The surface this binder covers is a stretch of beta sheet on a bacterial Cupin 2 conserved barrel domain-containing protein. Its strands display valines, isoleucines and a few aromatic rings, and the loops around them carry charged side chains. The binder is an 88-residue miniprotein that lays its own strands across this face.

Target sequence: MGVDDQSHQVGTKLLFENDRIRVWELVLQPGEASPRHVHEADYVFVHLTKSKIALMHEGEPEETSEEPAGFVQYTEVGGGIRHAIKNVGETEHREILVEIKGPSRANTPQKPQTNERAQA

Starting binder: GMVVDSNGTRPRPYVDYDEDEGRLRVRIDIYDLDENPEDPEDSEPDRIIIEYDINDPNEILLRFEDRDRILEIDRADGGYRREYERVR

The two are predicted to dock like this:
């Protein structure tokens, strides 16, 4: 079984792709976890629902947060971010995630955004 | 304009709320920092727009714009509709 479907599938459904971006929808029912995946492109996500999410980096403790609908985060992946997320709330989690094609901006000096941690 | 395909573009996500329709609108502006590093907002950004109806989670409008094209995708009830490409 190849690793490309699970290791690079960052959402549950691909909504759109062109030469500049790839847009995913991620839907997780209560208790459901995404497959482990890798983000190799810088990305932005938006929560479409109020959601409680456990972020599971390999080899690290789970980190849980609760965020409102409209929560947005931009993440620069550098050499890549490998994780999974789990819906630990009582209602459906739905988000849109936009991958920005090209090399990661983590190799370029930039001013920090207000967000501090990678999620989604 | 200059053609630069580099890691210098900085996304700027914004969230707008449309009070009349109960829609979340997310806009991501992508600027080419190498073209105008002192004032990147003077350049015209590539733009991604996602509109979402908080009362109907299957209603998503997605739009991508760059200087050469506008692509719109109107999704209803979990489906995808391919729209047109506008070229200047």
């Amino acid at each position: 079984m190849g690793v490309d479907d699970q290791s690079h599938q960052v959402g549950t459904k691909l909504l759109f792709e062109n030469d500049r971006i790839r847009v995913w929808e991620l839907v997780l029912q209560p208790g459901e976890a995404s497959p482990r995946h890798v983000h190799e492109a810088d990305y932005v996500f938006v929560h479409l629902t109020k959601s409680k999410i456990a972020l599971m980096h390999e080899g690290e403790p789970e980190e849980t947060s609760e965020e409102p609908a409209g929560f947005v985060q931009y993440t620069e992946v550098g050499g890549g971010i490998r994780h999974a997320i789990k819906n630990v709330g009582e209602t459906e989690h739905r988000e849109i995630l936009v991958e920005i094609k090209g090399p990661s901006r983590a190799n370029t000096p930039q001013k920090p955004q207000t967000n501090e941690r990678a999620q989604a | 304009g200059m053609v630069v395909d580099s890691n210098g573009t900085r996304p700027r996500p914004y969230v707008d709320y449309d009070e009349d329709e109960g829609r979340l609108r997310v806009r991501i502006d992508i600027y080419d920092l190498d073209e105008n590093p002192e004032d990147p907002e003077d350049s015209e950004p590539d733009r991604i727009i996602i509109e979402y109806d908080i009362n109907d989670p299957n209603e998503i409008l997605l739009r991508f714009e760059d200087r050469d094209r506008i692509l719109e995708i109107d999704r209803a009830d979990g489906g995808y509709r391919r729209e047109y490409e506008r070229v200047r």

Every structure and every verdict on binding here is a prediction, untested by experiment. Each mutant is built on the working design, meaning the best one so far, and is compared with it. Target residues are always identified as such, and all others belong to the binder.

The first mutant is N7Y, at a loop asparagine that makes no lasting contact with the target. Predicted binding is essentially unchanged, so the swap is not kept. The tyrosine does rest against target R105, but this contact with a loop at the edge of the site seems to add little.

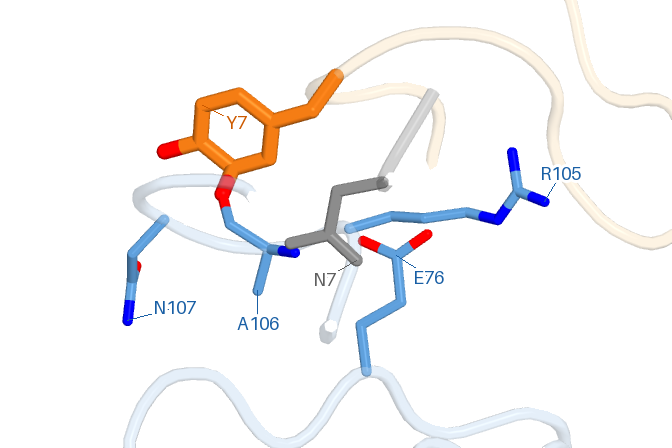
N7Y near target E76, R105, A106 and N107, with the old binder laid onto the new pose, the old side chain gray, the new one orange and target residues blue. In every panel, a dashed line is a polar contact in that particular model; only those that persist from model to model count as bonds in the text.

N7F+Y80M changes the same asparagine along with Y80, a sixth-strand residue that also has no steady partner on the target. The pair is predicted to diminish binding. Neither new side chain engages the target, and the binder shifts, separating P13 from target Y74, L24 from target A69 and L62 from target V23. Residues outside the interface can apparently affect how it sits.

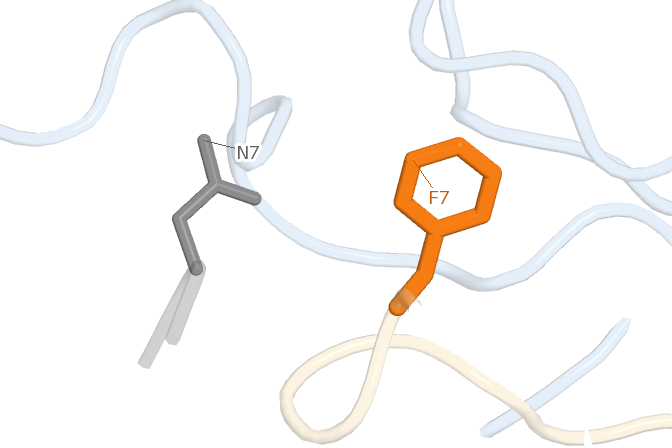
N7F, with the old binder laid onto the new pose and no target residue close enough to draw.

In Y52V+Y80L, a swap at Y80 accompanies one at Y52, a third-strand tyrosine that leans on target L48. The result is a large predicted loss, and the calculation finds no reliable placement for the binder. Valine may be too short to reach the leucine, though its effect cannot be separated from that of Y80L.

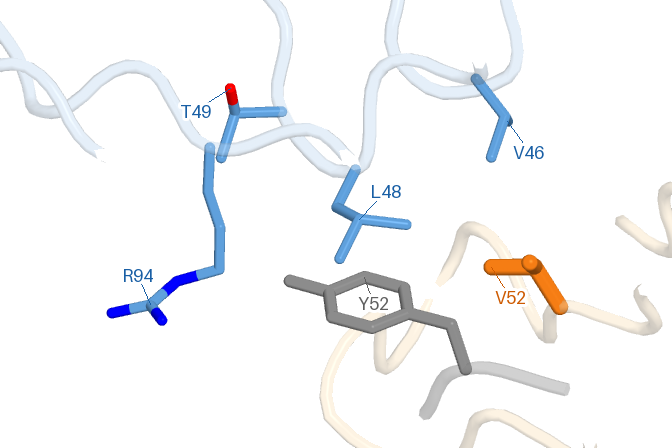
Y52V with target V46, L48, T49 and R94.

G8E+R75H alters two loop residues. G8 has no regular contact, while R75 lies against target L15 and near the like charge of target K13. The calculation rates this mutant about level with the working design, which stays. H75 keeps the leucine contact and E8 grazes target R105, but the binder moves, and P13 and L24 lose target Y74 and A69, respectively. Any relief from charge repulsion may be offset by those losses.

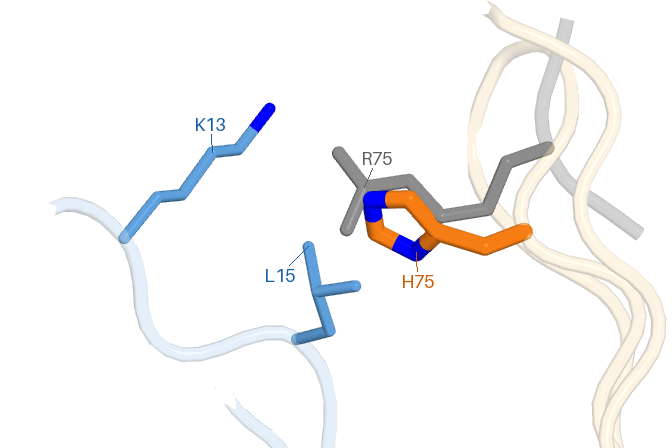
R75H beside target K13 and L15.

Y52F+R75A removes the hydroxyl from the tyrosine on target L48 and trims back the arginine on target L15. It is strongly disfavored by the calculation. No dependable bound structure emerges, so there are no contacts to explain why. The hydroxyl could matter, or alanine could be too small to cover target L15.

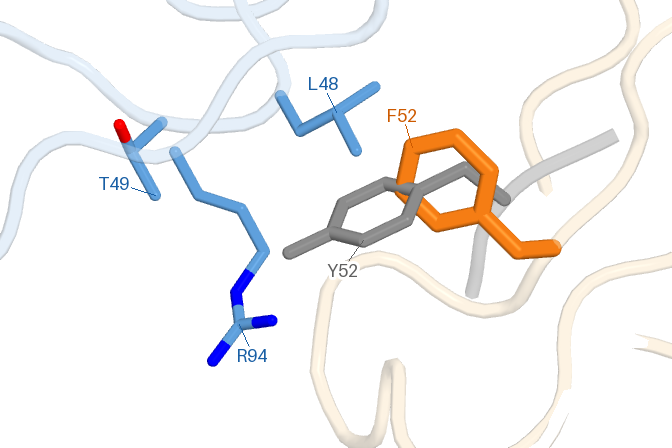
Y52F laid onto the earlier design's pose, with target L48, T49 and R94.

P11D+L62S replaces a first-strand proline nestled among target Y74, I100 and R105, and a fourth-strand leucine that touches target V23. This is a far poorer predicted binder, with no convincing way to sit on the target. Both swaps put polar groups against largely nonpolar surface, where they would probably give up water and get little in return.

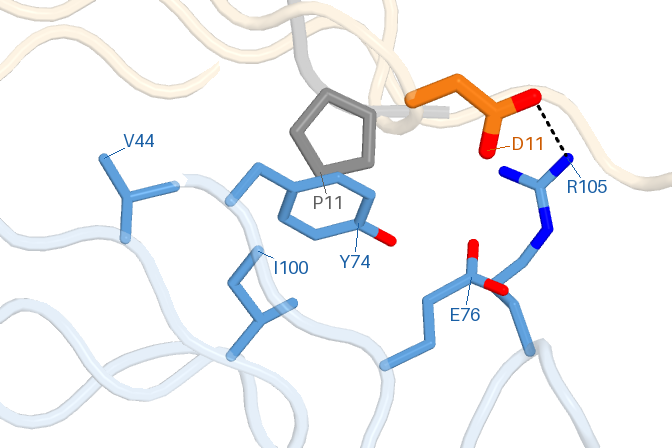
P11D among target V44, Y74, E76, I100 and R105.

Next comes I28Y+Y80L. I28, on the second strand, meets target V44, while Y80 has no steady contact. The mutant is predicted to diminish binding, and its position on the target becomes uncertain. A tyrosine may be too bulky for the space over the valine. However, every mutant so far that replaces Y80 has fared worse, so that swap may share the blame.

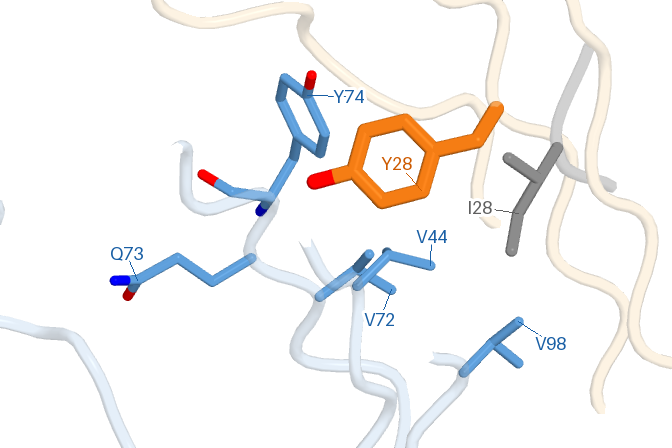
I28Y with target V44, V72, Q73, Y74 and V98.

R69H is a single swap on the fifth strand, where the arginine forms a salt bridge with target D19. The predicted loss is large, and the binder no longer settles into a trustworthy pose. Here the effect belongs to one position. Histidine is shorter than arginine and mostly uncharged at neutral pH, so loss of the ion pair is a likely cause.

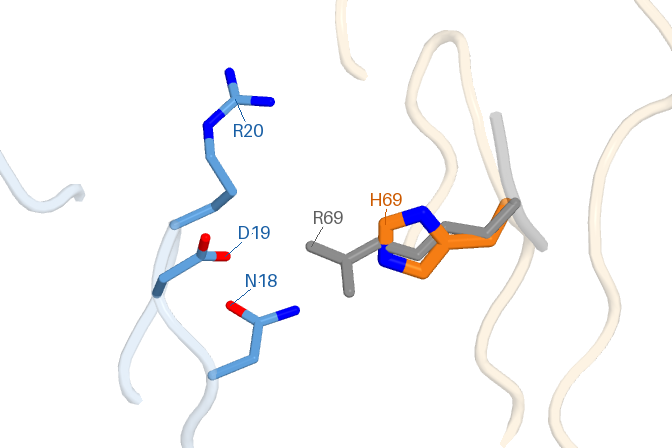
R69H near target N18, D19 and R20.

P57D+N58D places two aspartates in a loop whose original residues only brush target R94. Predicted binding holds about steady, and the working design is unchanged. Despite the opposite charges, neither aspartate forms a salt bridge with that arginine: D57 still only skims it, and D58 has no stable partner. Elsewhere, a shift in pose pairs D32 with target R20 while drawing F64 away from it, which may be an even trade.

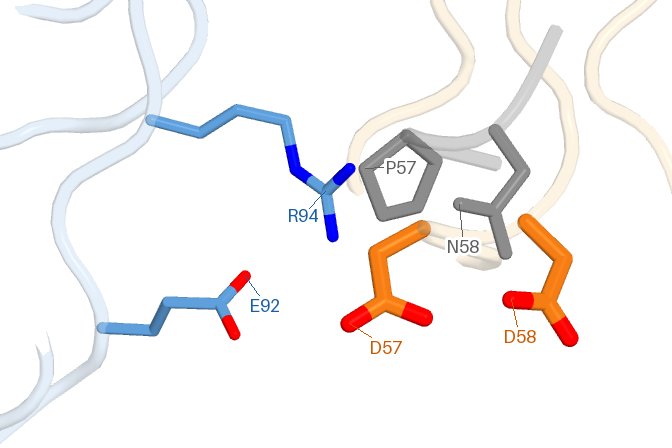
P57D+N58D with target E92 and R94.

P13Q+Y52V changes the proline lying over target V72 and Y74, together with the tyrosine on target L48. The calculation heavily disfavors it and cannot place the binder with any assurance. Y52V has now appeared in two large predicted losses, which casts suspicion on it, but a polar glutamine over the target's valine and aromatic ring could be costly too.

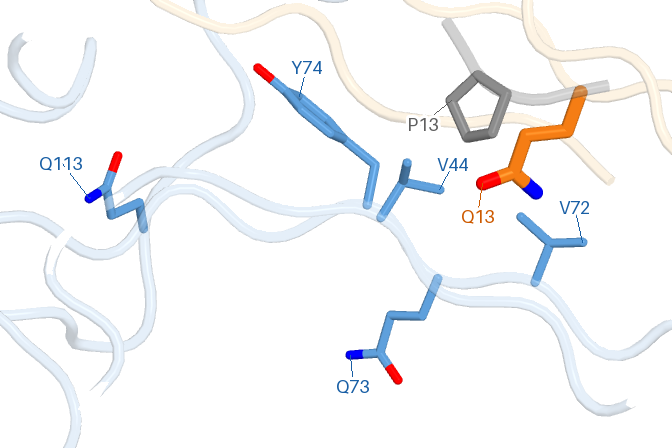
P13Q with target V44, V72, Q73, Y74 and Q113.

R10Q+F64Q introduces two glutamines. R10 runs along target R105, Q110 and K111 and hydrogen bonds to the backbone of that lysine, while F64 rests on target R20 and I21. The outcome is a predicted loss. In the shifted pose, Q10 hardly reaches target Q110, and Q64 hydrogen bonds to target N18. That bond, even with the repulsion between R10 and target R105 gone, apparently does not repay the lost packing.

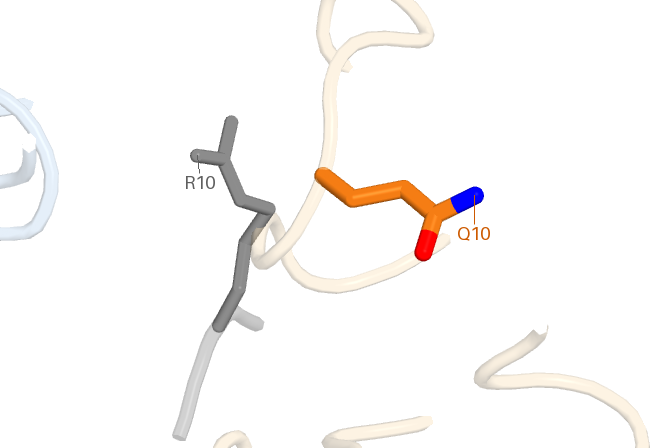
R10Q, with the old binder laid onto the new pose and no target residue near enough to show.

P11K+P57S replaces two prolines, one tucked against target Y74, I100 and R105 and the other just within reach of target R94. Predicted binding falls sharply, leaving no well-defined complex. A lysine at position 11 would bring positive charge to a greasy patch beside target R105. Mutants carrying either charge here have fared badly, which suggests a need for a compact nonpolar residue, although each also carries a second swap.

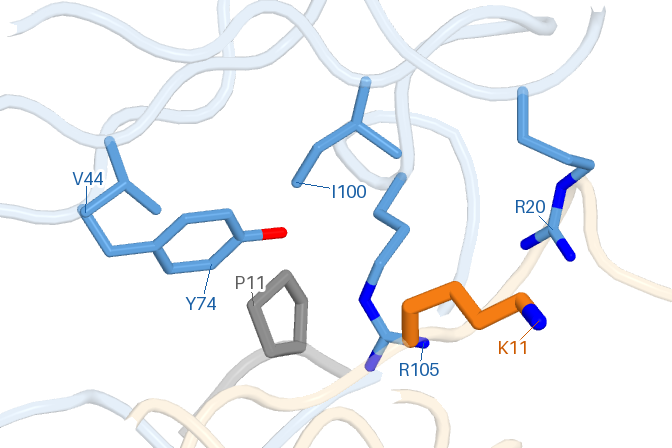
P11K laid onto the earlier design's pose, with target R20, V44, Y74, I100 and R105.

T9Y+I48L changes a first-strand threonine that only grazes target R105 and a third-strand isoleucine that touches target I21 and V98. It is predicted to boost binding greatly and becomes the working design. Y9 lies against target R20 and I100, while L48 keeps the isoleucine's partners.

The binder also resettles. P11 gains target V44, L62 gains target L15, and L24 moves from target A69 to target L48, while P13 loses target Y74 and I30 loses target I100. The broad tyrosine ring, covering surface that threonine does not reach, is a plausible source of the gain, but neither swap is tested alone.

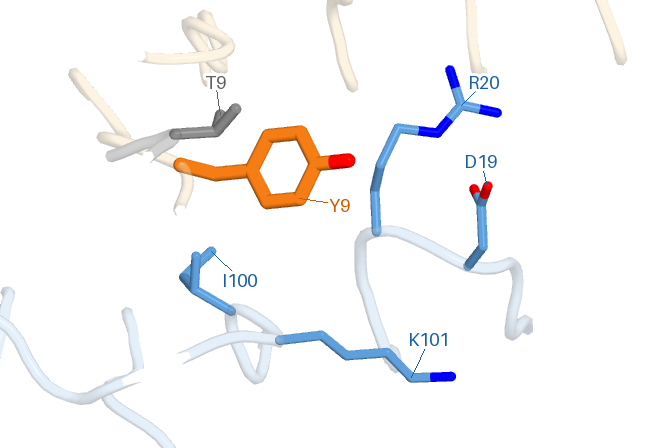
T9Y with target D19, R20, I100 and K101, the old binder laid onto the new pose.

L71I+R75T is built on this new background. L71 touches target F16, and R75 now forms a salt bridge with target E25 while sitting close to the positive target residues K13 and R94. The pair is favored by the calculation, and both swaps are carried forward.

I71 stays on target F16, and T75 meets target L15. Target R94 now lies against Y52 and hydrogen bonds with N58 and the backbone of P57, though its packing with P57 is lost, as is the contact between the binder's L48 and target I21. Removing a positive charge may let this edge of the binder engage target R94 better. Yet the mutants containing R75H and R75A brought no predicted gain, so threonine's shape, the companion swap or the new background probably matters too.

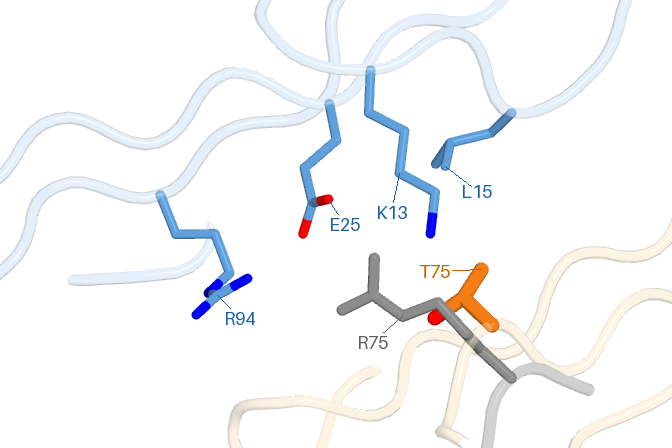
R75T with target K13, L15, E25 and R94.

D46W+L48E changes two third-strand residues. D46 lies against target R20 and forms a salt bridge with it, and the binder's L48 touches target V98. The mutant is a much poorer predicted binder, without a credible bound arrangement. Burying a glutamate against nonpolar surface is likely to be expensive, and the tryptophan both adds bulk and removes an ion pair. Either could be responsible.

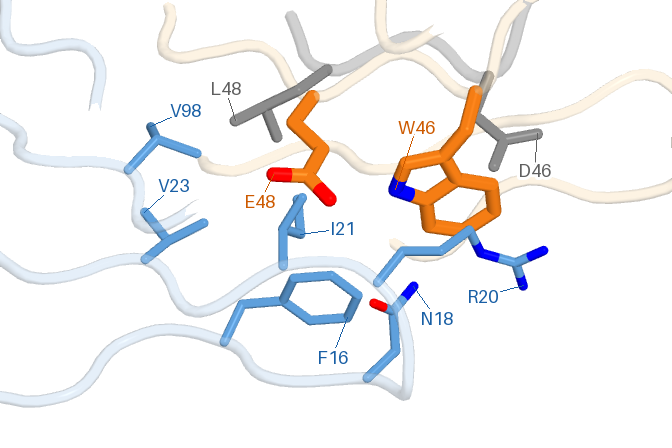
D46W+L48E laid onto the earlier design's pose, with target F16, N18, R20, I21, V23 and V98.

I30F swaps a second-strand isoleucine that, in the working design, touches target I21. It gives a predicted gain and is kept. The phenylalanine spans target I21 and I100, probably filling space that the smaller residue leaves open. The loop near the binder's N-terminus engages as well: S6 meets target R105, and N7 hydrogen bonds to target D42 and, through its backbone, to target R20. These additions seem to outweigh losing the D46 salt bridge and the contact between the binder's L48 and target V98.

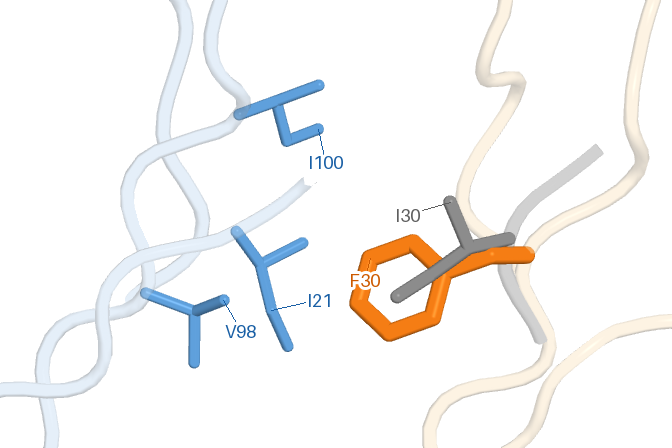
I30F with target I21, V98 and I100.

The best design overall is therefore T9Y+I30F+I48L+L71I+R75T, a far better predicted binder than the start, with a confidently modelled interface.

Final sequence: GMVVDSNGYRPRPYVDYDEDEGRLRVRIDFYDLDENPEDPEDSEPDRLIIEYDINDPNEILLRFEDRDRIIEIDTADGGYRREYERVR

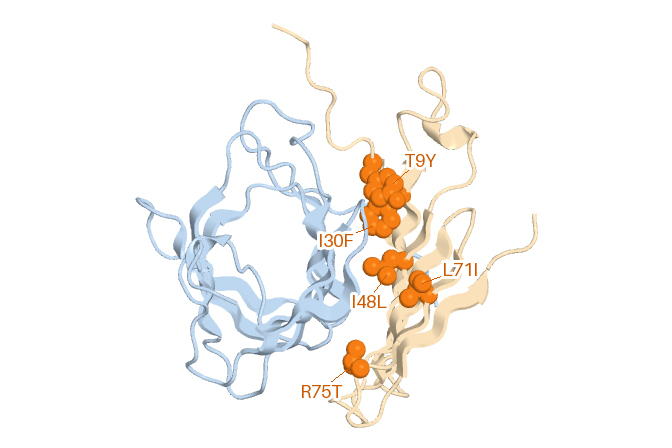
The whole final complex, with the target pale blue, the binder pale orange and the side chains that differ from the start as orange spheres.

On this target, the predictions favor broad nonpolar coverage of the sheet. P11, P13, V15, V26 and I28 cover target V44, V46, V72 and Y74. L24, I50, Y52 and I60 cover target L48 and I96, and L62, F64, I71 and I73 take target L15 and F16. Aromatic rings suit the patch around target I21 and I100, with direct support for phenylalanine at position 30 and support from a paired swap for tyrosine at position 9.

Polar residues are favored around the rim, where N7 bonds to target D42, D32 pairs with target R20 and N58 bonds to target R94. A small neutral threonine at position 75, tested together with I71, fits beside the target's positive charges. Arginine is worth keeping at position 69, even though its salt bridge is not among the final model's contacts.

The calculations argue against charged or polar side chains at binder positions 11, 13, 48, 62 and 64, against tyrosine at 28, and against replacing Y52 or Y80, although all of those warnings come from paired swaps. What they reward is a close hydrophobic fit across the sheet, with hydrogen bonds and charges kept to its edges.